Client: The target is the bacteriophage SP-beta YorD domain-containing protein from Enterococcus, or possibly one domain of it.

Target sequence: MEIWVSVDKNGFLDGYSLNEQPDQIKVEVEKIPADFTNWKLEGSKLVHDPENAPIVEGGLTETELLREENEKLKKELEVTKEDLANTQLGLAEVYEIVLGGEI

Starting 84-residue minibinder: SYLVEEVIKKALEAVKEYLKTGKAKILEARDKGGIKIEVYYIDNILVLKFYKGDKYVQEIQKKAKTIKEIKKNVRKYVEFFLNQ

This is the structural model for those sequences.
């Protein structure tokens, strides 16, 4: 069967697709490699080489996700602070109309 | 496009769910034209599955370690699919 693959700088698979993609090349395989990151492209063939496969380190995605959430929360806090300030100003105006100017 | 931005949102949600639970959760985005894109994330691998109506027509799995890579890959692959 034919699949399309992309490789990292060391020739190990970093992606596969069932149809053509702009960054992938066609290869012939007997079956889709379930652990595709442990396979490398040598010539026109996939070679199973888990001992030399890149180690997948976690944590970078979590760190970036937390940073993006923090930026979103900071922006929401700024908007909330502005809304609060506008509400406080509105209350002062109502106080002047209803309570301060007559009593 | 609207669908690309929706798939990005679902991909980031899928990353969050995987980091919280250790399990992949399949999320989906749809358009009005009958295109459905399923997305999940497991072990630094982004998975996209494409449907036209009830027909499964494409699958992509791509190593993506960072949020920037996830967004970049989603845009690249979903835009390519939509422009065919």
């Amino acid at each position: 069967m034919e699949i399309w693959v992309s490789v990292d700088k060391n020739g190990f698979l970093d992606g596969y697709s069932l149809n053509e993609q702009p960054d992938q090349i066609k290869v012939e395989v007997e079956k889709i490699p379930a652990d595709f990151t442990n396979w490398k492209l040598e010539g026109s063939k996939l070679v199973h080489d888990p001992e030399n496969a890149p180690i997948v380190e976690g944590g970078l995605t979590e760190t970036e996700l937390l940073r993006e959430e923090n930026e979103k929360l900071k922006k929401e806090l700024e908007v909330t602070k502005e809304d609060l300030a506008n509400t406080q100003l509105g209350l002062a105006e109502v106080y002047e109309i209803v309570l301060g100017g007559e009593i | 496009s609207y669908l690309v931005e929706e798939v990005i949102k679902k991909a980031l949600e899928a990353v969050k769910e995987y980091l919280k639970t250790g399990k992949a959760k399949i999320l989906e985005a749809r358009d009005k034209g009958g295109i459905k894109i399923e997305v999940y994330y497991i072990d630094n691998i982004l998975v996209l599955k494409f449907y036209k109506g009830d027909k499964y027509v494409q699958e992509i799995q791509k190593k993506a370690k960072t949020i920037k890579e996830i967004k970049k890959n989603v845009r690249k692959y979903v835009e390519f699919f939509l422009n065919q």

How does the binder sit?

Consultant: The structures and binding effects here are computed estimates, and none is measured. The binder's fourth strand pairs backbone to backbone with target Asp14, Tyr16 and Leu18. Its second helix meets the target loop from Gln21 to Asp23, and both its helices reach the target helix around Leu65.

Client: What does K76R do?

Consultant: It ranks about level with the start. Arginine in the second helix keeps lysine's salt bridge to target Asp23 but not its packing, and binder Lys62 loses its own bridge there. Either positive side chain seems adequate.

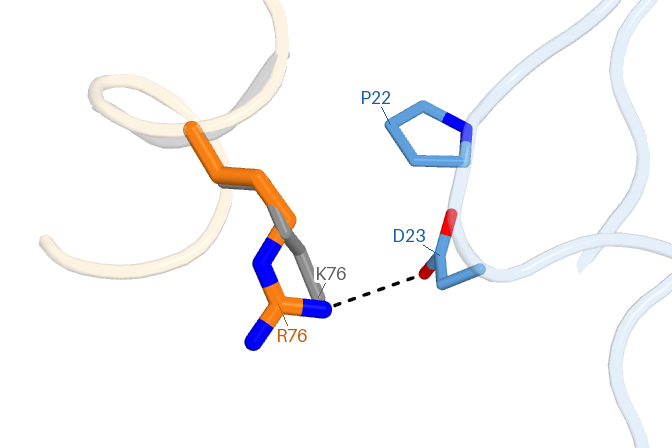
K76R, with the old side chain gray, the new one orange, and target Pro22 and Asp23 blue. In every panel, a dashed line is a polar contact in that particular model; the text counts only contacts that most of the models share.

Client: And I67L?

Consultant: Predicted binding hardly changes. Leucine, early in the second helix, keeps isoleucine's contacts with target Glu64 and Leu65 and also touches Thr61, with no evident benefit.

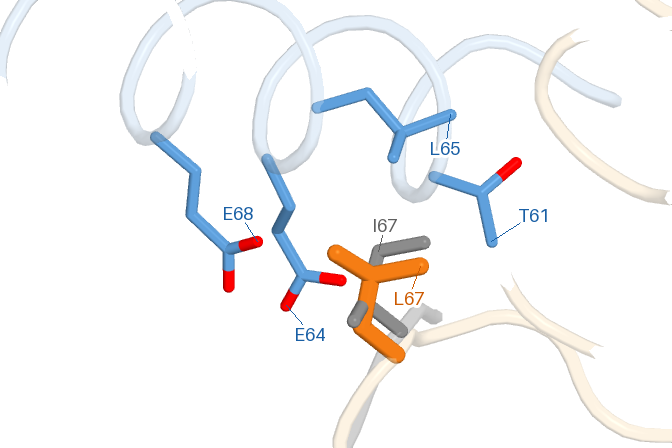
I67L beside target Thr61, Glu64, Leu65 and Glu68.

Client: What about L19Y+F80M?

Consultant: The rank stays about the same. In the first helix, tyrosine trades leucine's contact with target Leu65 for packing and a hydrogen bond at Thr61. Methionine covers target Gln21 and Pro22 as phenylalanine does.

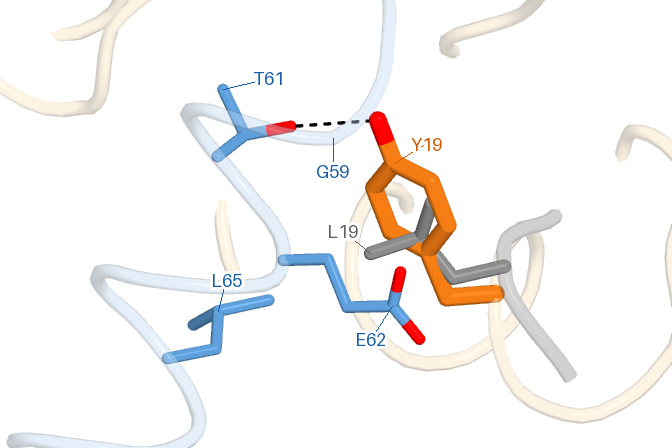
L19Y near target Thr61, Glu62 and Leu65.

Client: How does Y77A fare?

Consultant: It ranks much like the start. Alanine in the second helix gives up tyrosine's hydrogen bond to target Asp23 and nearly all its packing on that loop, so the ring appears dispensable in this design.

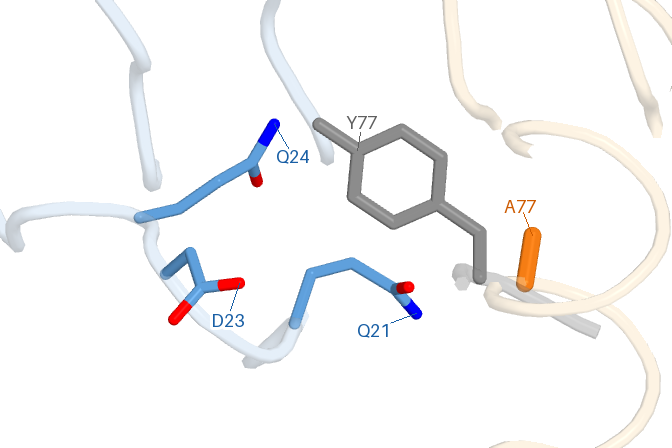
Y77A with target Gln21, Asp23 and Gln24.

Client: And Q58K+K65E?

Consultant: This pair is predicted to diminish binding. Originally, binder Gln58 hydrogen-bonds to the backbone of target Leu18 and Asn19, and the backbone of binder loop residue Lys65 bonds to target Thr61. The variant cannot be placed reliably, so neither charge change can be singled out.

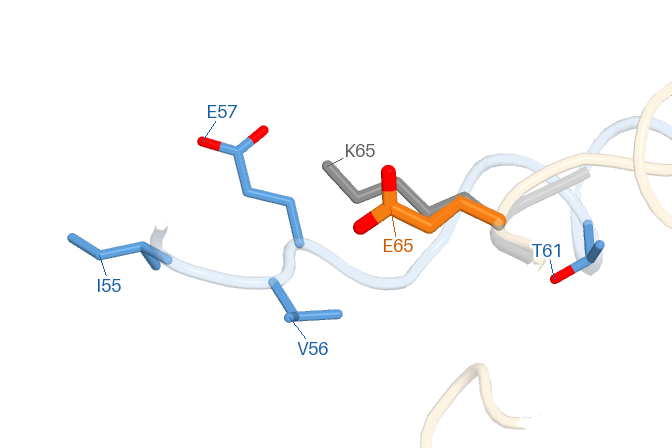
K65E near target Val56, Glu57 and Thr61.

Client: What happens with V15M+K16R?

Consultant: Expected binding is essentially unchanged. In the first helix, valine grazes target Thr61 and lysine rests against Leu65. Neither replacement holds a lasting contact, suggesting that those contacts contribute little here.

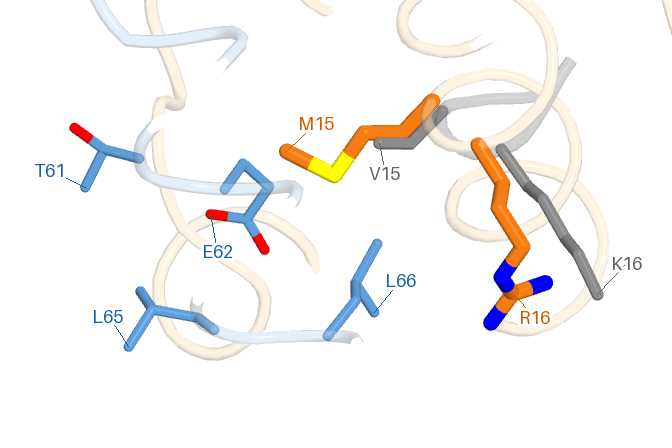
V15M+K16R beside target Thr61, Glu62, Leu65 and Leu66.

Client: And Y56T?

Consultant: It ranks about even. The smaller threonine on the fourth strand loses tyrosine's packing against target Leu18, apparently at little cost.

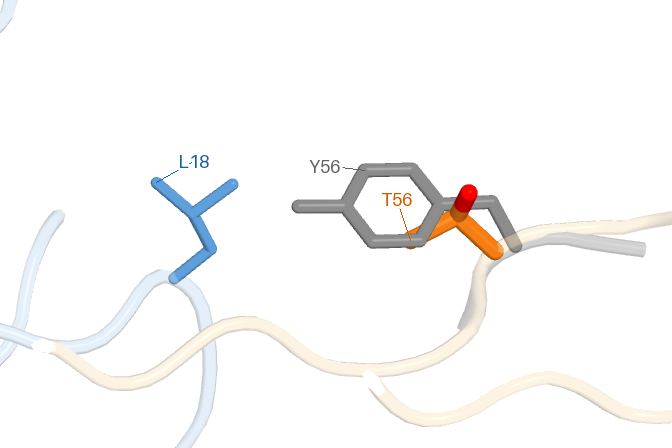
Y56T with target Leu18.

Client: What about L19E+I67L?

Consultant: There is no appreciable shift in rank. Both new side chains still touch target Leu65, while their contacts with Glu62 and Glu64 disappear. No edit has been kept, so the start remains the best design so far.

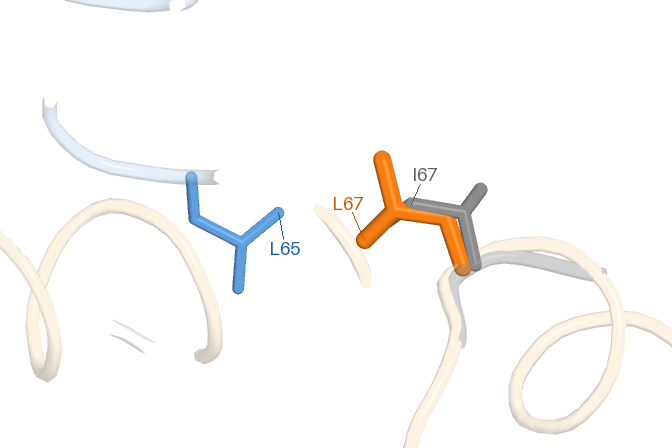
I67L near target Leu65, with the old binder laid onto the new pose.

Client: How does I45L+E59L do?

Consultant: It ranks lower. Binder Ile45, on the third strand, originally lies against target Phe36, while binder Glu59 hydrogen-bonds to target Tyr16 and pairs with Leu18. Leucine cannot make a side-chain hydrogen bond and branches differently from isoleucine, but without a dependable pose the cause stays uncertain.

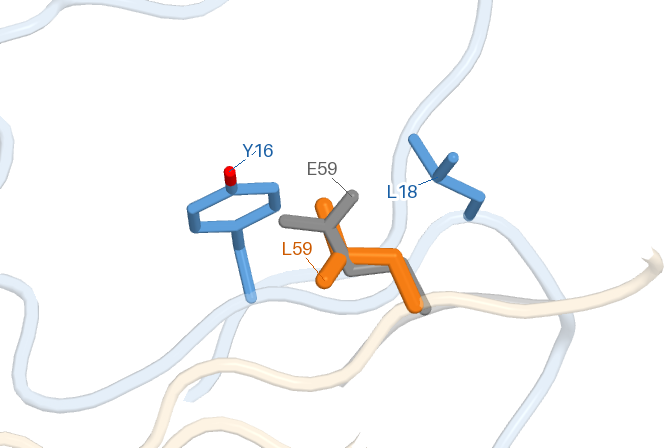
E59L beside target Tyr16 and Leu18.

Client: And T66Y+Y77H?

Consultant: Modelled binding stays roughly where it was. In the binder loop, tyrosine packs against target Leu60 and Glu64, which threonine only brushes. Histidine hydrogen-bonds to target Gln21 but drops the contacts with Asp23. Gains and losses may cancel.

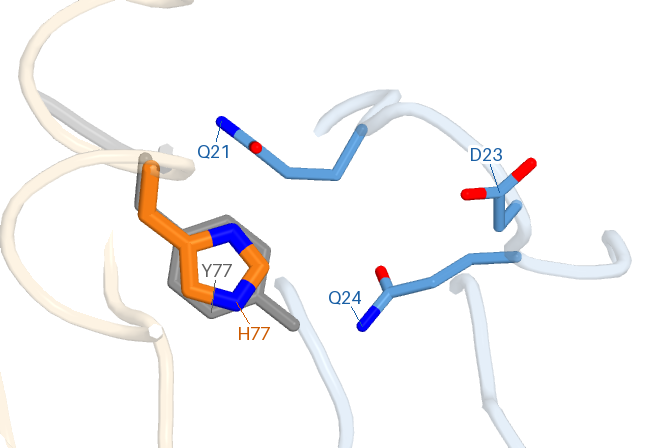
Y77H with target Gln21, Asp23 and Gln24.

Client: What does T66S do?

Consultant: It is predicted to boost binding, making this the best design so far. Serine only skims target Leu60, but binder Leu19 now packs against target Leu60 and Thr61, while binder Ile67 loses its backbone hydrogen bond to target Glu64. Removing threonine's methyl group may let this stretch of target settle against the first helix.

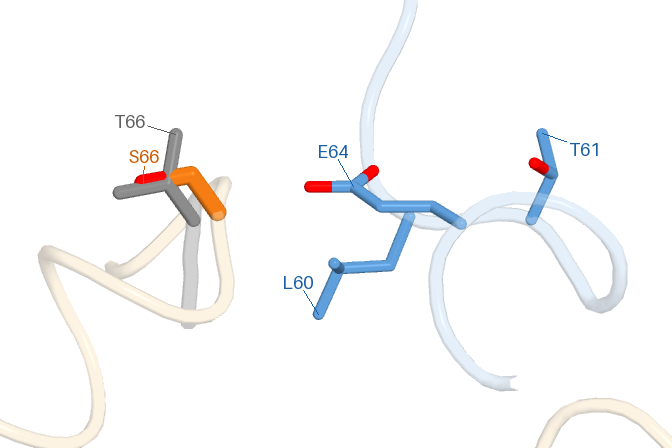
T66S near target Leu60, Thr61 and Glu64.

Client: And K65T on top of that?

Consultant: The variant ranks higher and is carried forward. In this background, lysine and threonine both lean on target Val56. Some contacts along the binder's fourth strand disappear, so the contacts do not explain the gain.

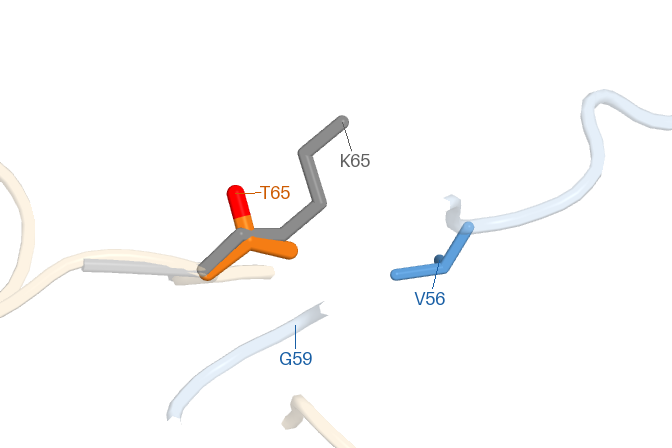
K65T beside target Val56 and Gly59.

Client: What about I60T+F80Y?

Consultant: Together they are predicted to boost binding, and both are kept. On the fourth strand, threonine exchanges isoleucine's packing against target Gln21 for a hydrogen bond to Ser17. Tyrosine preserves the ring contact with target Gln21 and Pro22. Hydroxyl groups plausibly suit this polar patch, though other contacts shift too and neither edit is tested alone.

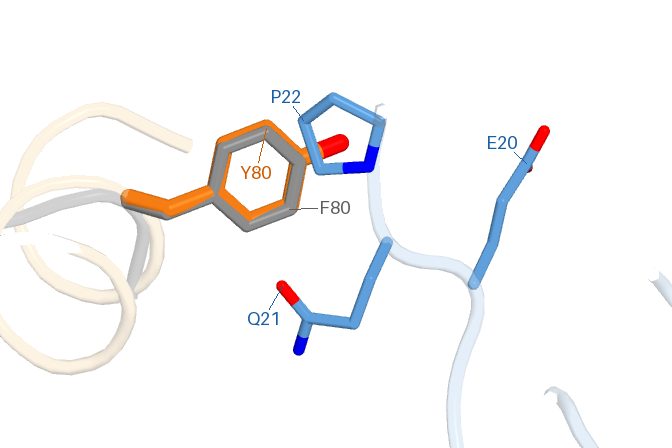
F80Y with target Glu20, Gln21 and Pro22.

Client: How does L19K fare?

Consultant: It ranks lower than the best design so far, so leucine stays. Lysine still touches target Leu60, Thr61 and Leu65, and adds a hydrogen bond to the Leu60 backbone. However, binder Thr65, Ile67 and Ile70 lose their packing against target Val56, Leu65 and Leu60, respectively. The charge may unsettle this hydrophobic cluster, although glutamate was tolerated here alongside I67L in the starting design.

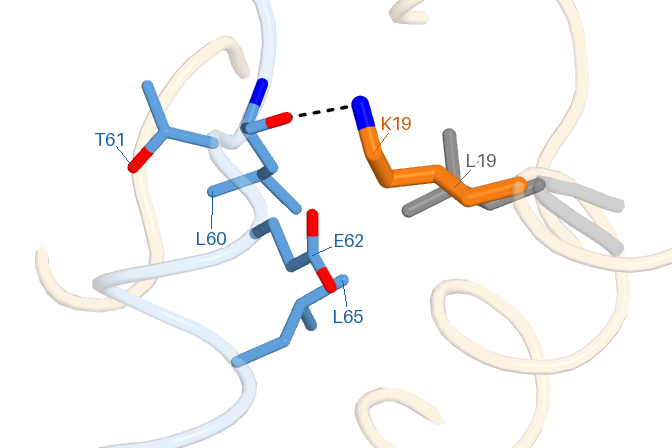
L19K near target Leu60, Thr61, Glu62 and Leu65.

Client: And Q58N+Q61H?

Consultant: That variant ranks far higher and becomes the best design so far. Where glutamine at 58 engages only target Asn19, the shorter asparagine hydrogen-bonds to the backbone of Leu18, Asn19 and Glu20. Histidine at 61 retains glutamine's bonds to target Tyr16 and its packing against Tyr16 and Phe36. Binder Val57, Thr60 and Lys62 also gain polar contacts with target Asn19, Gln21 and Asp23, respectively. The whole strand may be better seated, but the credit belongs to the pair.

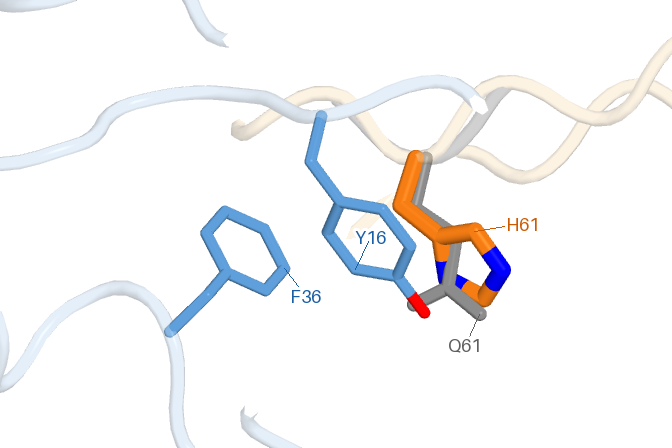
Q61H beside target Tyr16 and Phe36.

Client: What does T65W do?

Consultant: Its rank is about the same, so threonine stays. Tryptophan merely grazes target Val56, Gly59 and Leu60, whereas threonine packs against Val56. The extra bulk seems to add nothing.

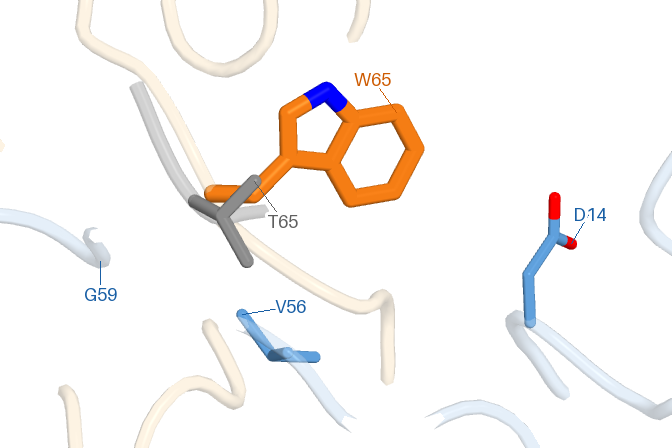
T65W with target Asp14, Val56 and Gly59.

Client: Which design is best overall?

Consultant: The one carrying Q58N+I60T+Q61H+K65T+T66S+F80Y, which ranks far higher than the start and has a confidently predicted interface.

Its sequence: SYLVEEVIKKALEAVKEYLKTGKAKILEARDKGGIKIEVYYIDNILVLKFYKGDKYVNETHKKATSIKEIKKNVRKYVEYFLNQ

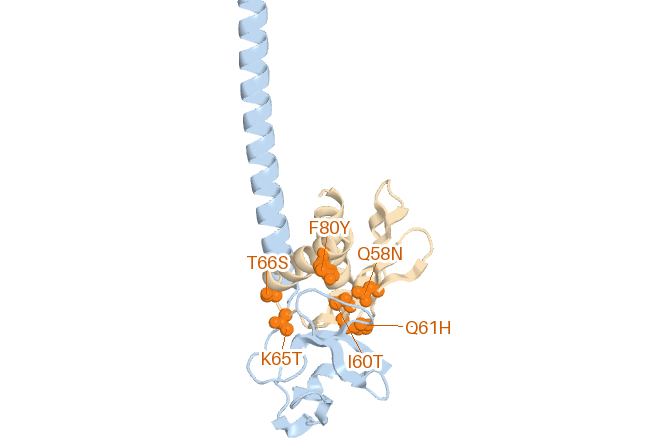
The final complex, with the target pale blue, the binder pale orange and the changed side chains as orange spheres.

Client: What does this target want from a binder?

Consultant: The predictions favor a strand paired with target Asp14, Tyr16 and Leu18 and lined with polar side chains. Binder Asn58 bonds to the target's loop backbone, Thr60 to target Ser17 and Gln21, and His61 lies against target Tyr16 and Phe36.

They also favor hydrophobic packing around target Leu60 and Leu65, supplied by binder Val15, Leu19, Tyr41, Ile67 and Ile70, with small polar residues at binder positions 65 and 66. Binder Lys62, Lys71 and Lys76 complement the target's acidic Asp14, Asp23 and Glu68. Binder Tyr77 and Tyr80 cover the target loop around Pro22, though neither position needs a ring in the starting design.

The predictions argue against lysine at 19 and the pairs Q58K+K65E and I45L+E59L, and the variants with large aromatics at 65 or 66 show no computed advantage.